Mutating a nanobody against a DUF7249 family protein from Peptoniphilus

Target sequence: MKNTTYNGYKNYNTWNIALWISNNYNLYNLAVDFMNNFKGQAPYKKFIEFLELSNSKTPDNVKYIDNKLSYRELNSFMRDLI

Starting nanobody, numbered sequentially rather than by an antibody scheme: QVQLVESGGGPVEAGGSLRLSCAASGRRIRAYLLAWFRQAPGKEREFLSVLIGFGGRASIADSVKGRFTMSRDPAKITVYLQMNGLKPEDTAVYYCAALDVLKNGSPFIPEDYADWGQGTQVTVSS

A model of the two together, with the target as the first chain:
């Protein structure tokens, strides 16, 4: 059972992804542009795969694709950018 | 780590048009911002345009707004600079450059770009 959160996210790793997409000006602008043109469900993984970031990490060493992540929360985060 | 190859430069009469192409390739190429700069002899590199995203939106320098437009082939990682109403003052080497979006650099500052093409000469005669 999940009964902890980190700054409103399931865990630190999920929060850290959202943090870096929000705080990196260039990545943020690409994410907004992606969402303005995205038609479908589950945008987060599609965005990461499109940019070929599946094997990349945030500056805090959090993998962009990891089974610890809440993809539901990251999809909601992506939708809220627009 | 990315490769950029410009083409389409050459001589052109004042008032004429040219379309420059930049073929981009490399690892994670979609995670790079692609931009156009130019450099006249003895001058600093001048920002012209950068694509903000995949839908064709670009930021264009005020000095060329209305005459130059930047676009991309959605099926390929090729970007274009359409130059209309060319003037002798547009004579320069035109460069394509790439900025890794994982770096926190400014898309308007040439020193923040690590990857550059070799350039293509544009010469506008009166």
């Amino acid at each position: 059972m999940k009964n902890t959160t980190y700054n409103g996210y399931k865990n630190y790793n999920t929060w850290n992804i959202a943090l870096w997409i929000s705080n990196n000006y260039n990545l943020y602008n690409l994410a907004v542009d992606f969402m303005n043109n995205f038609k479908g469900q589950a945008p987060y993984k599609k965005f990461i795969e499109f940019l070929e970031l599946s094997n990349s990490k945030t500056p805090d060493n959090v993998k962009y694709i990891d089974n610890k992540l809440s993809y539901r929360e990251l999809n909601s985060f992506m939708r809220d950018l627009i | 780590q990315v490769q950029l190859v410009e083409s389409g430069g050459g001589p052109v009469e004042a008032g004429g048009s040219l379309r420059l192409s930049c073929a981009a390739s490399g690892r994670r190429i979609r995670a790079y911002l692609l931009a156009w700069f130019r450099q006249a002899p003895g001058k600093e590199r001048e920002f012209l345009s950068v694509l903000i995203g995949f839908g064709g939106r670009a930021s264009i320098a005020d000095s060329v707004k209305g005459r130059f437009t930047m676009s991309r082939d959605p099926a390929k990682i090729t970007v274009y600079l359409q130059m209309n109403g060319l003037k002798p003052e547009d004579t320069a080497v035109y460069y394509c450059a790439a900025l890794d979006v994982l770096k926190n650099g400014s898309p308007f500052i040439p020193e923040d770009y690590a990857d550059w093409g070799q350039g293509t000469q544009v010469t506008v005669s009166s």

All structures and binding effects described here are computed, not measured in a laboratory.

1. Q: Binder R30 in CDR1 rests against target F50 and L51, while binder G53 in CDR2 grazes target L30 and D33. Is R30->V/G53->N predicted to disrupt association with the target? A: Yes, severely, so the starting design remains the incumbent. N53 gains a hydrogen bond to target D33, but V30 trades target F50 for E52, and binder R28 loses its packing against target E52 and L53. The CDR1 losses may outweigh the new bond.

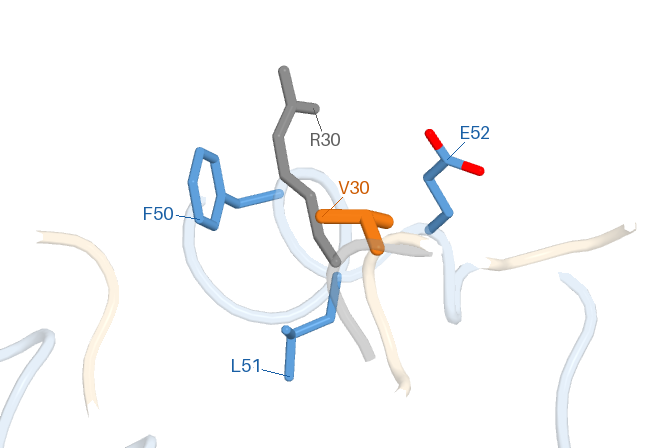
R30->V beside target F50, L51 and E52, with the old side chain gray, the new one orange and target residues blue. In every panel, a dashed line is a polar contact in that particular model; the discussion ignores those that don't recur across predictions.

2. Q: Binder R28 in CDR1 lies against target E52 and L53. Binder F54 in CDR2 contacts target L30, F50 and L51, and its backbone hydrogen-bonds to target D33. In which direction does R28->V/F54->L push predicted binding? A: Steeply downward. The variant cannot be placed reliably on the target, so its contacts are unknown. Shortening two interface side chains at once may remove too much packing.

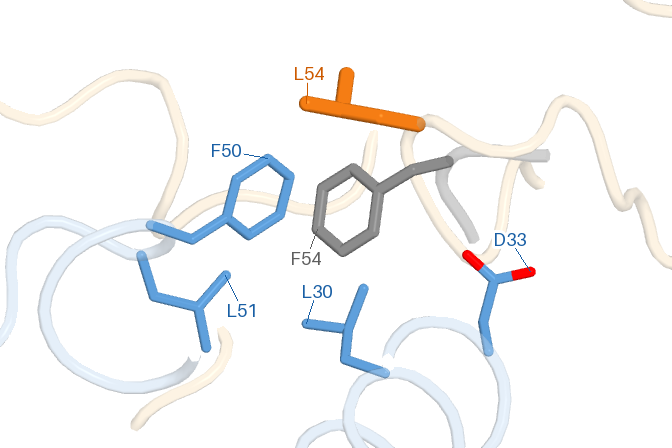
F54->L with target L30, D33, F50 and L51.

3. Q: Binder F54 covers target L30, F50 and L51. In CDR3, L102 meets target L53, and N104 skims target N23, N24 and Y25. Which tag fits the prediction for F54->I/L102->F/N104->R: better, worse or tie? A: Worse. F102 adds target L27, but I54 gives up target L30 and L51, and R104 finds no stable partner. Binder L33 also loses target L30, so thinner coverage of this hydrophobic patch is a plausible cause.

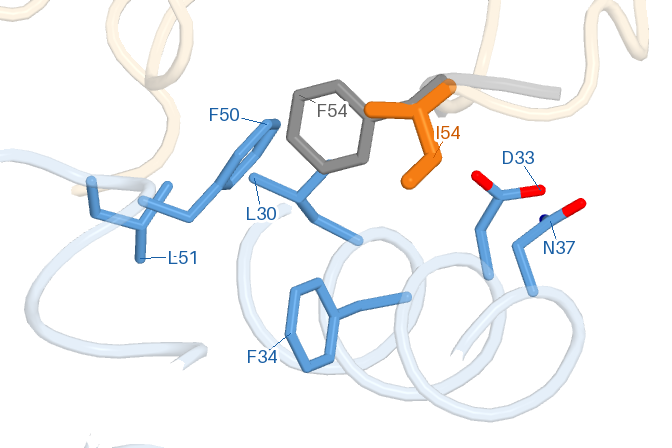
F54->I with target L30, D33, F34, N37, F50 and L51.

4. Q: Binder R30 leans on target F50 and L51, and binder G55 in CDR2 just reaches target D33. Could you kindly say whether R30->E/G55->R improves predicted affinity? A: No, it drops sharply, and no trustworthy bound structure emerges. Glutamate at position 30 would put a negative charge near target E52, which may repel it, though a bulky arginine replacing glycine could also contribute.

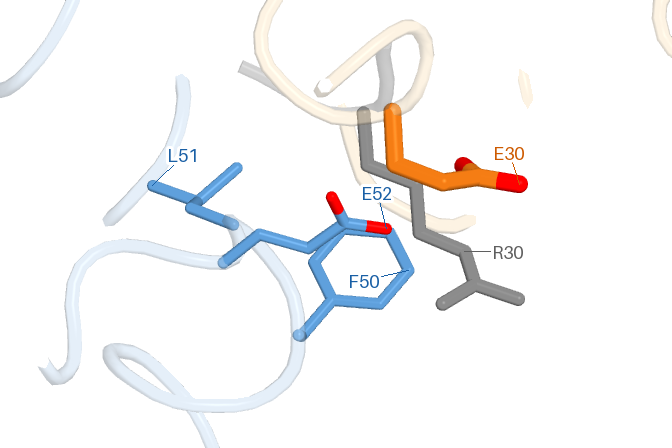
R30->E with target F50, L51 and E52.

5. Q: Binder R30 and F54 both touch target F50 and L51. Is R30->I/F54->Y expected to disrupt association? A: Yes, strongly. Y54 keeps the contacts of phenylalanine, and I30 lies against target F50, L51 and E52, while binder R28 loses target L53. These modest shifts hardly explain so large a fall. Removing a positive charge beside target E52 may matter more.

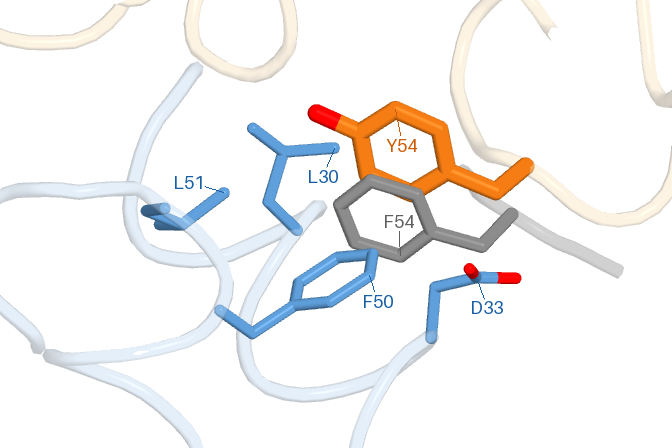
F54->Y with target L30, D33, F50 and L51.

6. Q: In the binder's CDR3, L99 brushes target N26, and N104 skims target N23 through Y25. Binder V101 contacts target N26 and L30, with a backbone hydrogen bond to target N24. Which way does L99->I/V101->I/N104->I push modelled binding? A: Downward. I101 adds target L51, and I104 settles against target W20 and N24, but binder A31 and R28 lose target L51 and L53, respectively. Extra packing in CDR3 may come at the expense of CDR1.

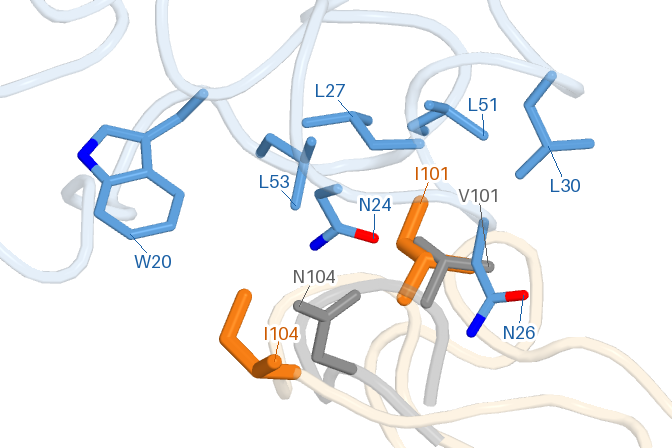
V101->I/N104->I with target W20, N24, N26, L27, L30, L51 and L53.

7. Q: Binder G55 only grazes target D33, while the backbone of binder G105 in CDR3 hydrogen-bonds to target N26. Is the predicted tag for G55->S/G105->L better, worse or tie? A: Better, and this variant becomes the incumbent. S55 hydrogen-bonds to target D33 through both backbone and side chain, and L105 keeps the bond to target N26. A small hydroxyl group suits a carboxylate and may explain the gain, although neither mutation is tested alone.

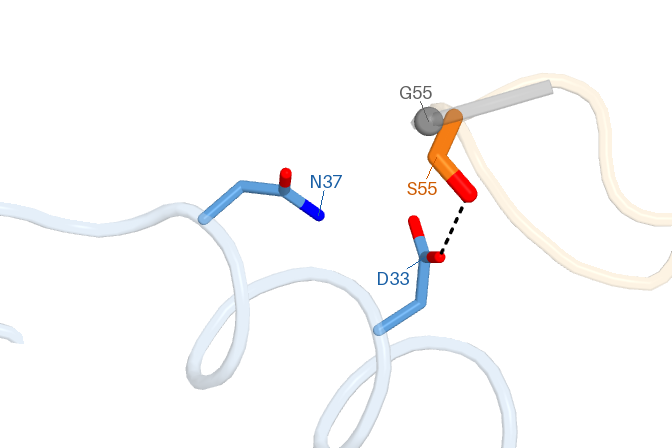
G55->S with target D33 and N37.

8. Q: In the new incumbent, binder R30 lies against target F50 and E52, hydrogen-bonding to the backbone of the first and forming a salt bridge with the second. Binder P107 in CDR3 brushes target N26. Would you please tell me whether R30->V/P107->T improves predicted affinity? A: No, it falls a long way. V30 touches target L51 and E52, and T107 remains marginal. Valine's side chain can supply neither of arginine's polar interactions, which is the likely cost.

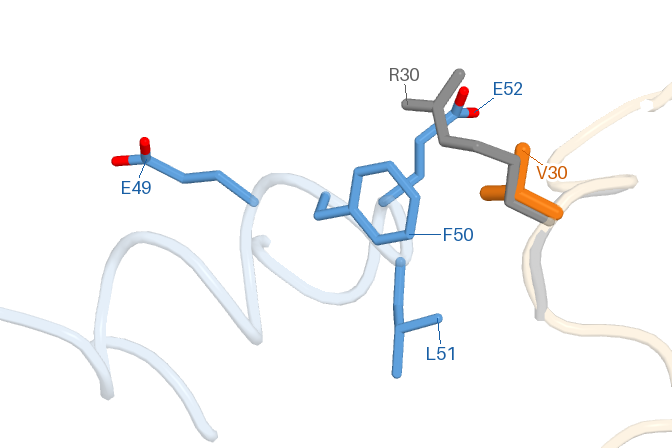
R30->V with target E49, F50, L51 and E52.

9. Q: Binder L33 in CDR1 sits against target N26 and L30, and binder L102 against target L53 and Y64. The backbone of binder L105 bonds to target N26. Does L33->Y/L102->I/L105->Q disrupt the modelled association? A: Yes, severely. Y33 hydrogen-bonds to the backbone of target N26, and Q105 keeps its backbone bond. I102 gains a backbone bond to target N24 but loses target Y64, and binder R28 loses target L53. The added hydrogen bonds apparently cannot make up for a poorer fit.

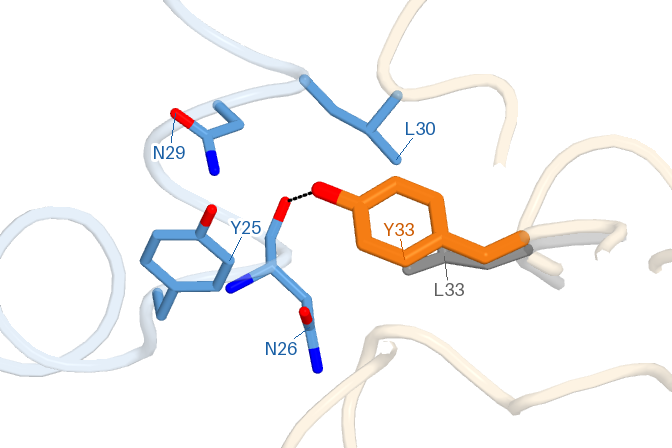
L33->Y with target Y25, N26, N29 and L30.

10. Q: Binder L102 nestles against target L53 and Y64. Binder N104 now contacts target N24 and hydrogen-bonds to the backbone of target Y25. In which direction does L102->F/N104->W move predicted binding? A: Far downward. The modelling settles on no reliable arrangement. Two large aromatic side chains may be more than this closely fitted stretch of CDR3 can hold.

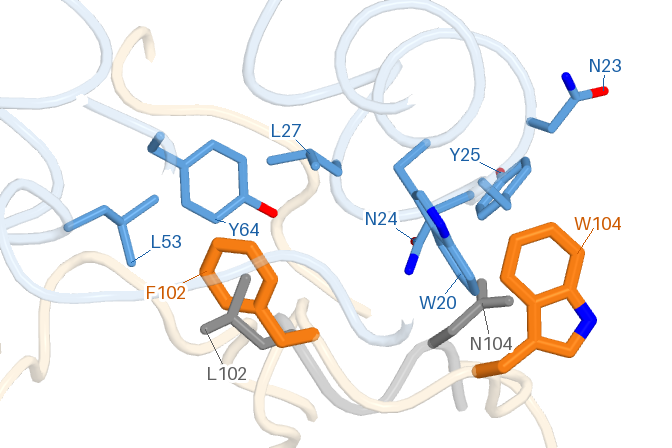
L102->F/N104->W with target W20, N23, N24, Y25, L27, L53 and Y64.

11. Q: Binder L102 contacts target L53 and Y64, and binder P107 lightly meets target N26. How should the prediction for L102->W/P107->K be tagged: better, worse or tie? A: Worse, by a wide margin, with no dependable complex to inspect. Tryptophan may overfill the leucine's site, and replacing the rigid proline may loosen the loop.

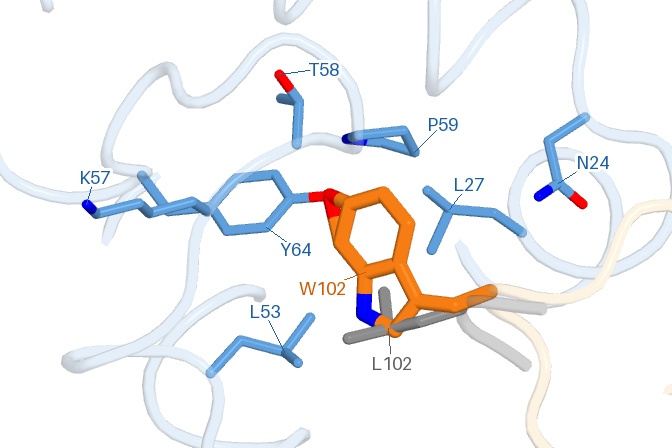
L102->W with target N24, L27, L53, K57, T58, P59 and Y64.

12. Q: Binder L33 touches target N26 and L30, while binder F108 in CDR3 has no lasting target contact. May I ask whether L33->M/F108->I improves computed affinity? A: No, it drops. M33 keeps target N26 but loses L30, and I108 finds no steady partner either. Branched leucine may fit target L30 better than flexible methionine does, though an indirect effect from position 108 is possible.

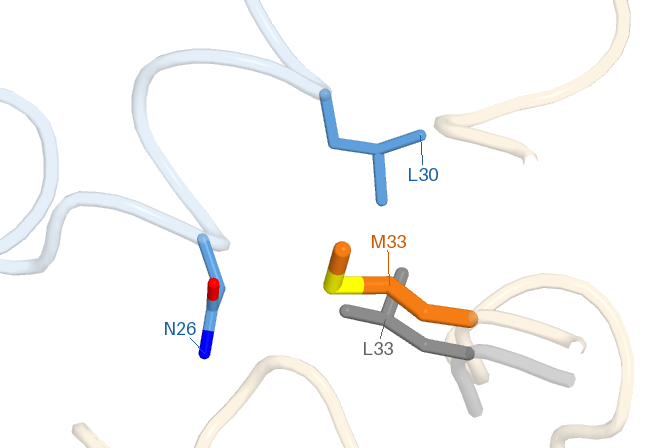
L33->M with target N26 and L30.

13. Q: Binder F54 lies across target L30, F50 and L51, and binder V101 against target N26 and L30. Is F54->Y/V101->A predicted to disrupt association? A: No, predicted association is promoted, and both mutations join the incumbent. Packing narrows to target F50 for Y54 and target N26 for A101, and both keep their backbone bonds. Binder L102 gains target L27 and a backbone hydrogen bond to target N24. The smaller alanine may let its neighbor settle closer, but its effect cannot be separated from the tyrosine's.

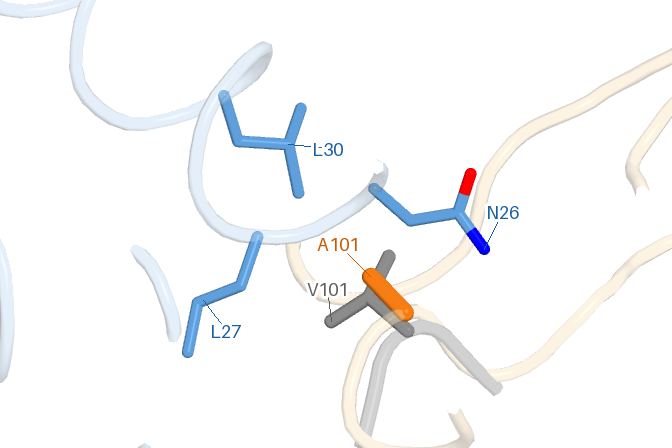
V101->A with target N26, L27 and L30.

14. Q: Binder L33 meets target N26 and L30. Binder L102 now rests on target L27 and L53, with its backbone bonded to target N24. Where does L33->Y/L102->F push expected binding? A: Sharply downward. Y33 loses target L30, and F102 loses the backbone bond. Binder Y54 picks up target F34 and N37, but binder R28, R30 and I52 all shed contacts. The larger rings may shift the whole binder out of position.

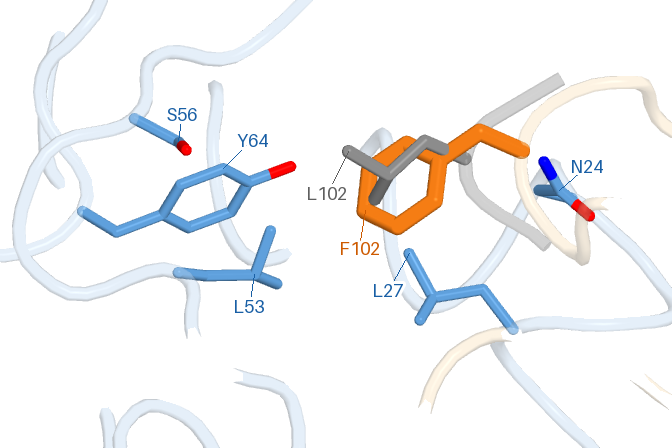
L102->F with target N24, L27, L53, S56 and Y64.

15. Q: In the binder's CDR2, I52 presses against target N29, which binder R57 only skims. Binder L99 grazes target N26. Does I52->L/R57->S/L99->H earn a predicted tag of better, worse or tie? A: Better, and all three mutations are carried forward. H99 hydrogen-bonds to target N26, L52 keeps target N29, and S57 makes no stable contact. Binder N104 also gains target W20. Giving the asparagine's amide a polar partner is a plausible benefit, though the CDR2 mutations may contribute.

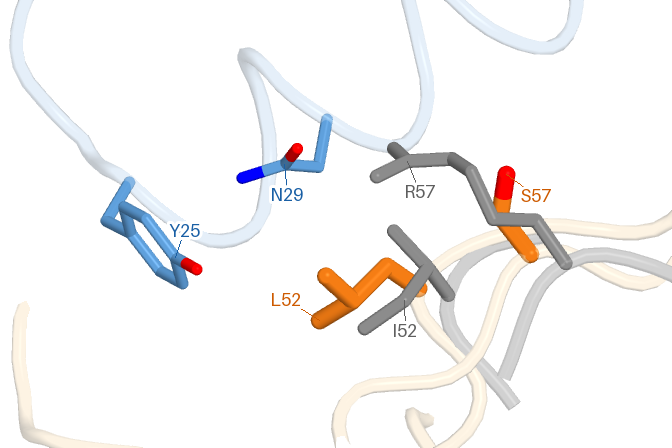
I52->L/R57->S with target Y25 and N29.

16. Q: Binder Y54 touches target F50, and binder L102 fits against target L27, L53 and Y64. Would you be so kind as to say whether Y54->H/L102->Y improves predicted affinity? A: No, it drops greatly. H54 preserves the tyrosine's contacts. Y102 keeps target Y64, reaches target K57 and T58, and hydrogen-bonds to the K57 backbone, but leaves target L27 and L53. Losing those hydrophobic partners probably costs more than the new contacts return.

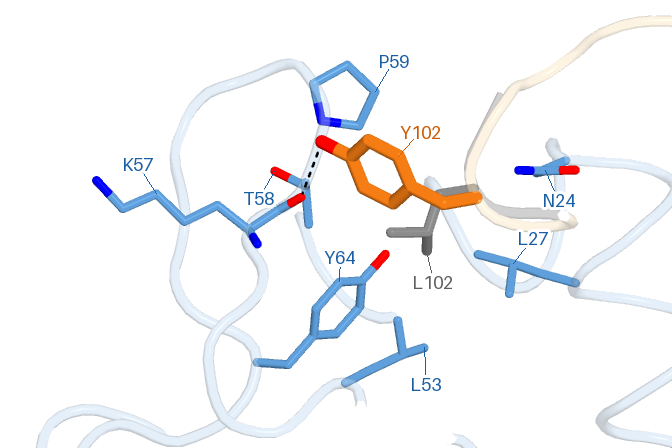
L102->Y with target N24, L27, L53, K57, T58, P59 and Y64.

The best design is variant 15, which carries I52->L/F54->Y/G55->S/R57->S/L99->H/V101->A/G105->L. It is predicted to bind far better than the starting nanobody, and its interface is modelled with confidence.

Final sequence: QVQLVESGGGPVEAGGSLRLSCAASGRRIRAYLLAWFRQAPGKEREFLSVLLGYSGSASIADSVKGRFTMSRDPAKITVYLQMNGLKPEDTAVYYCAAHDALKNLSPFIPEDYADWGQGTQVTVSS

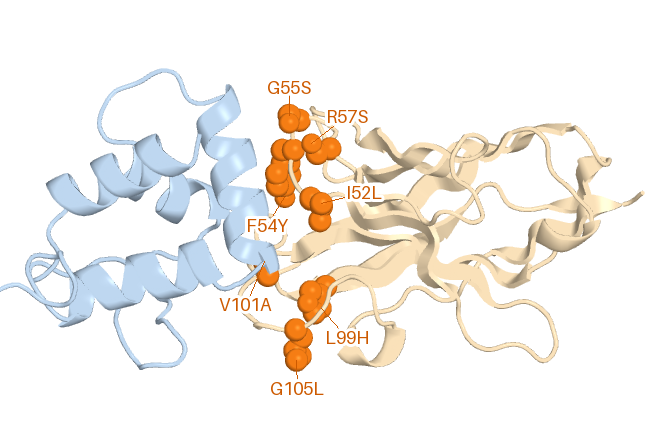
The final complex, with the target pale blue, the binder pale orange and side chains that differ from the start as orange spheres.

What this target wants has to be inferred, since every variant combines mutations. In CDR1, the predictions favor arginine at binder position 30, pairing with target E52 and the backbone of target F50, and leucine at 33, against target N26 and L30. Binder R28 and A31 add packing against target E52 and L51. In CDR2, they favor phenylalanine or tyrosine at 54, against target F50, and a small hydrogen-bond donor, serine, at 55 for target D33.

In CDR3, the predictions favor a polar histidine at 99 for target N26, a small alanine at 101, and leucine at 102 for target L27, L53 and Y64. Binder N104 rests against target W20 and N24, and the loop's backbone hydrogen-bonds to target N24 and N26.

The predictions argue against removing the positive charge at binder position 30, replacing the leucines at 33 and 102, particularly with aromatic rings, and putting bulky residues at 104. They also caution against accepting a new contact that displaces existing hydrophobic packing.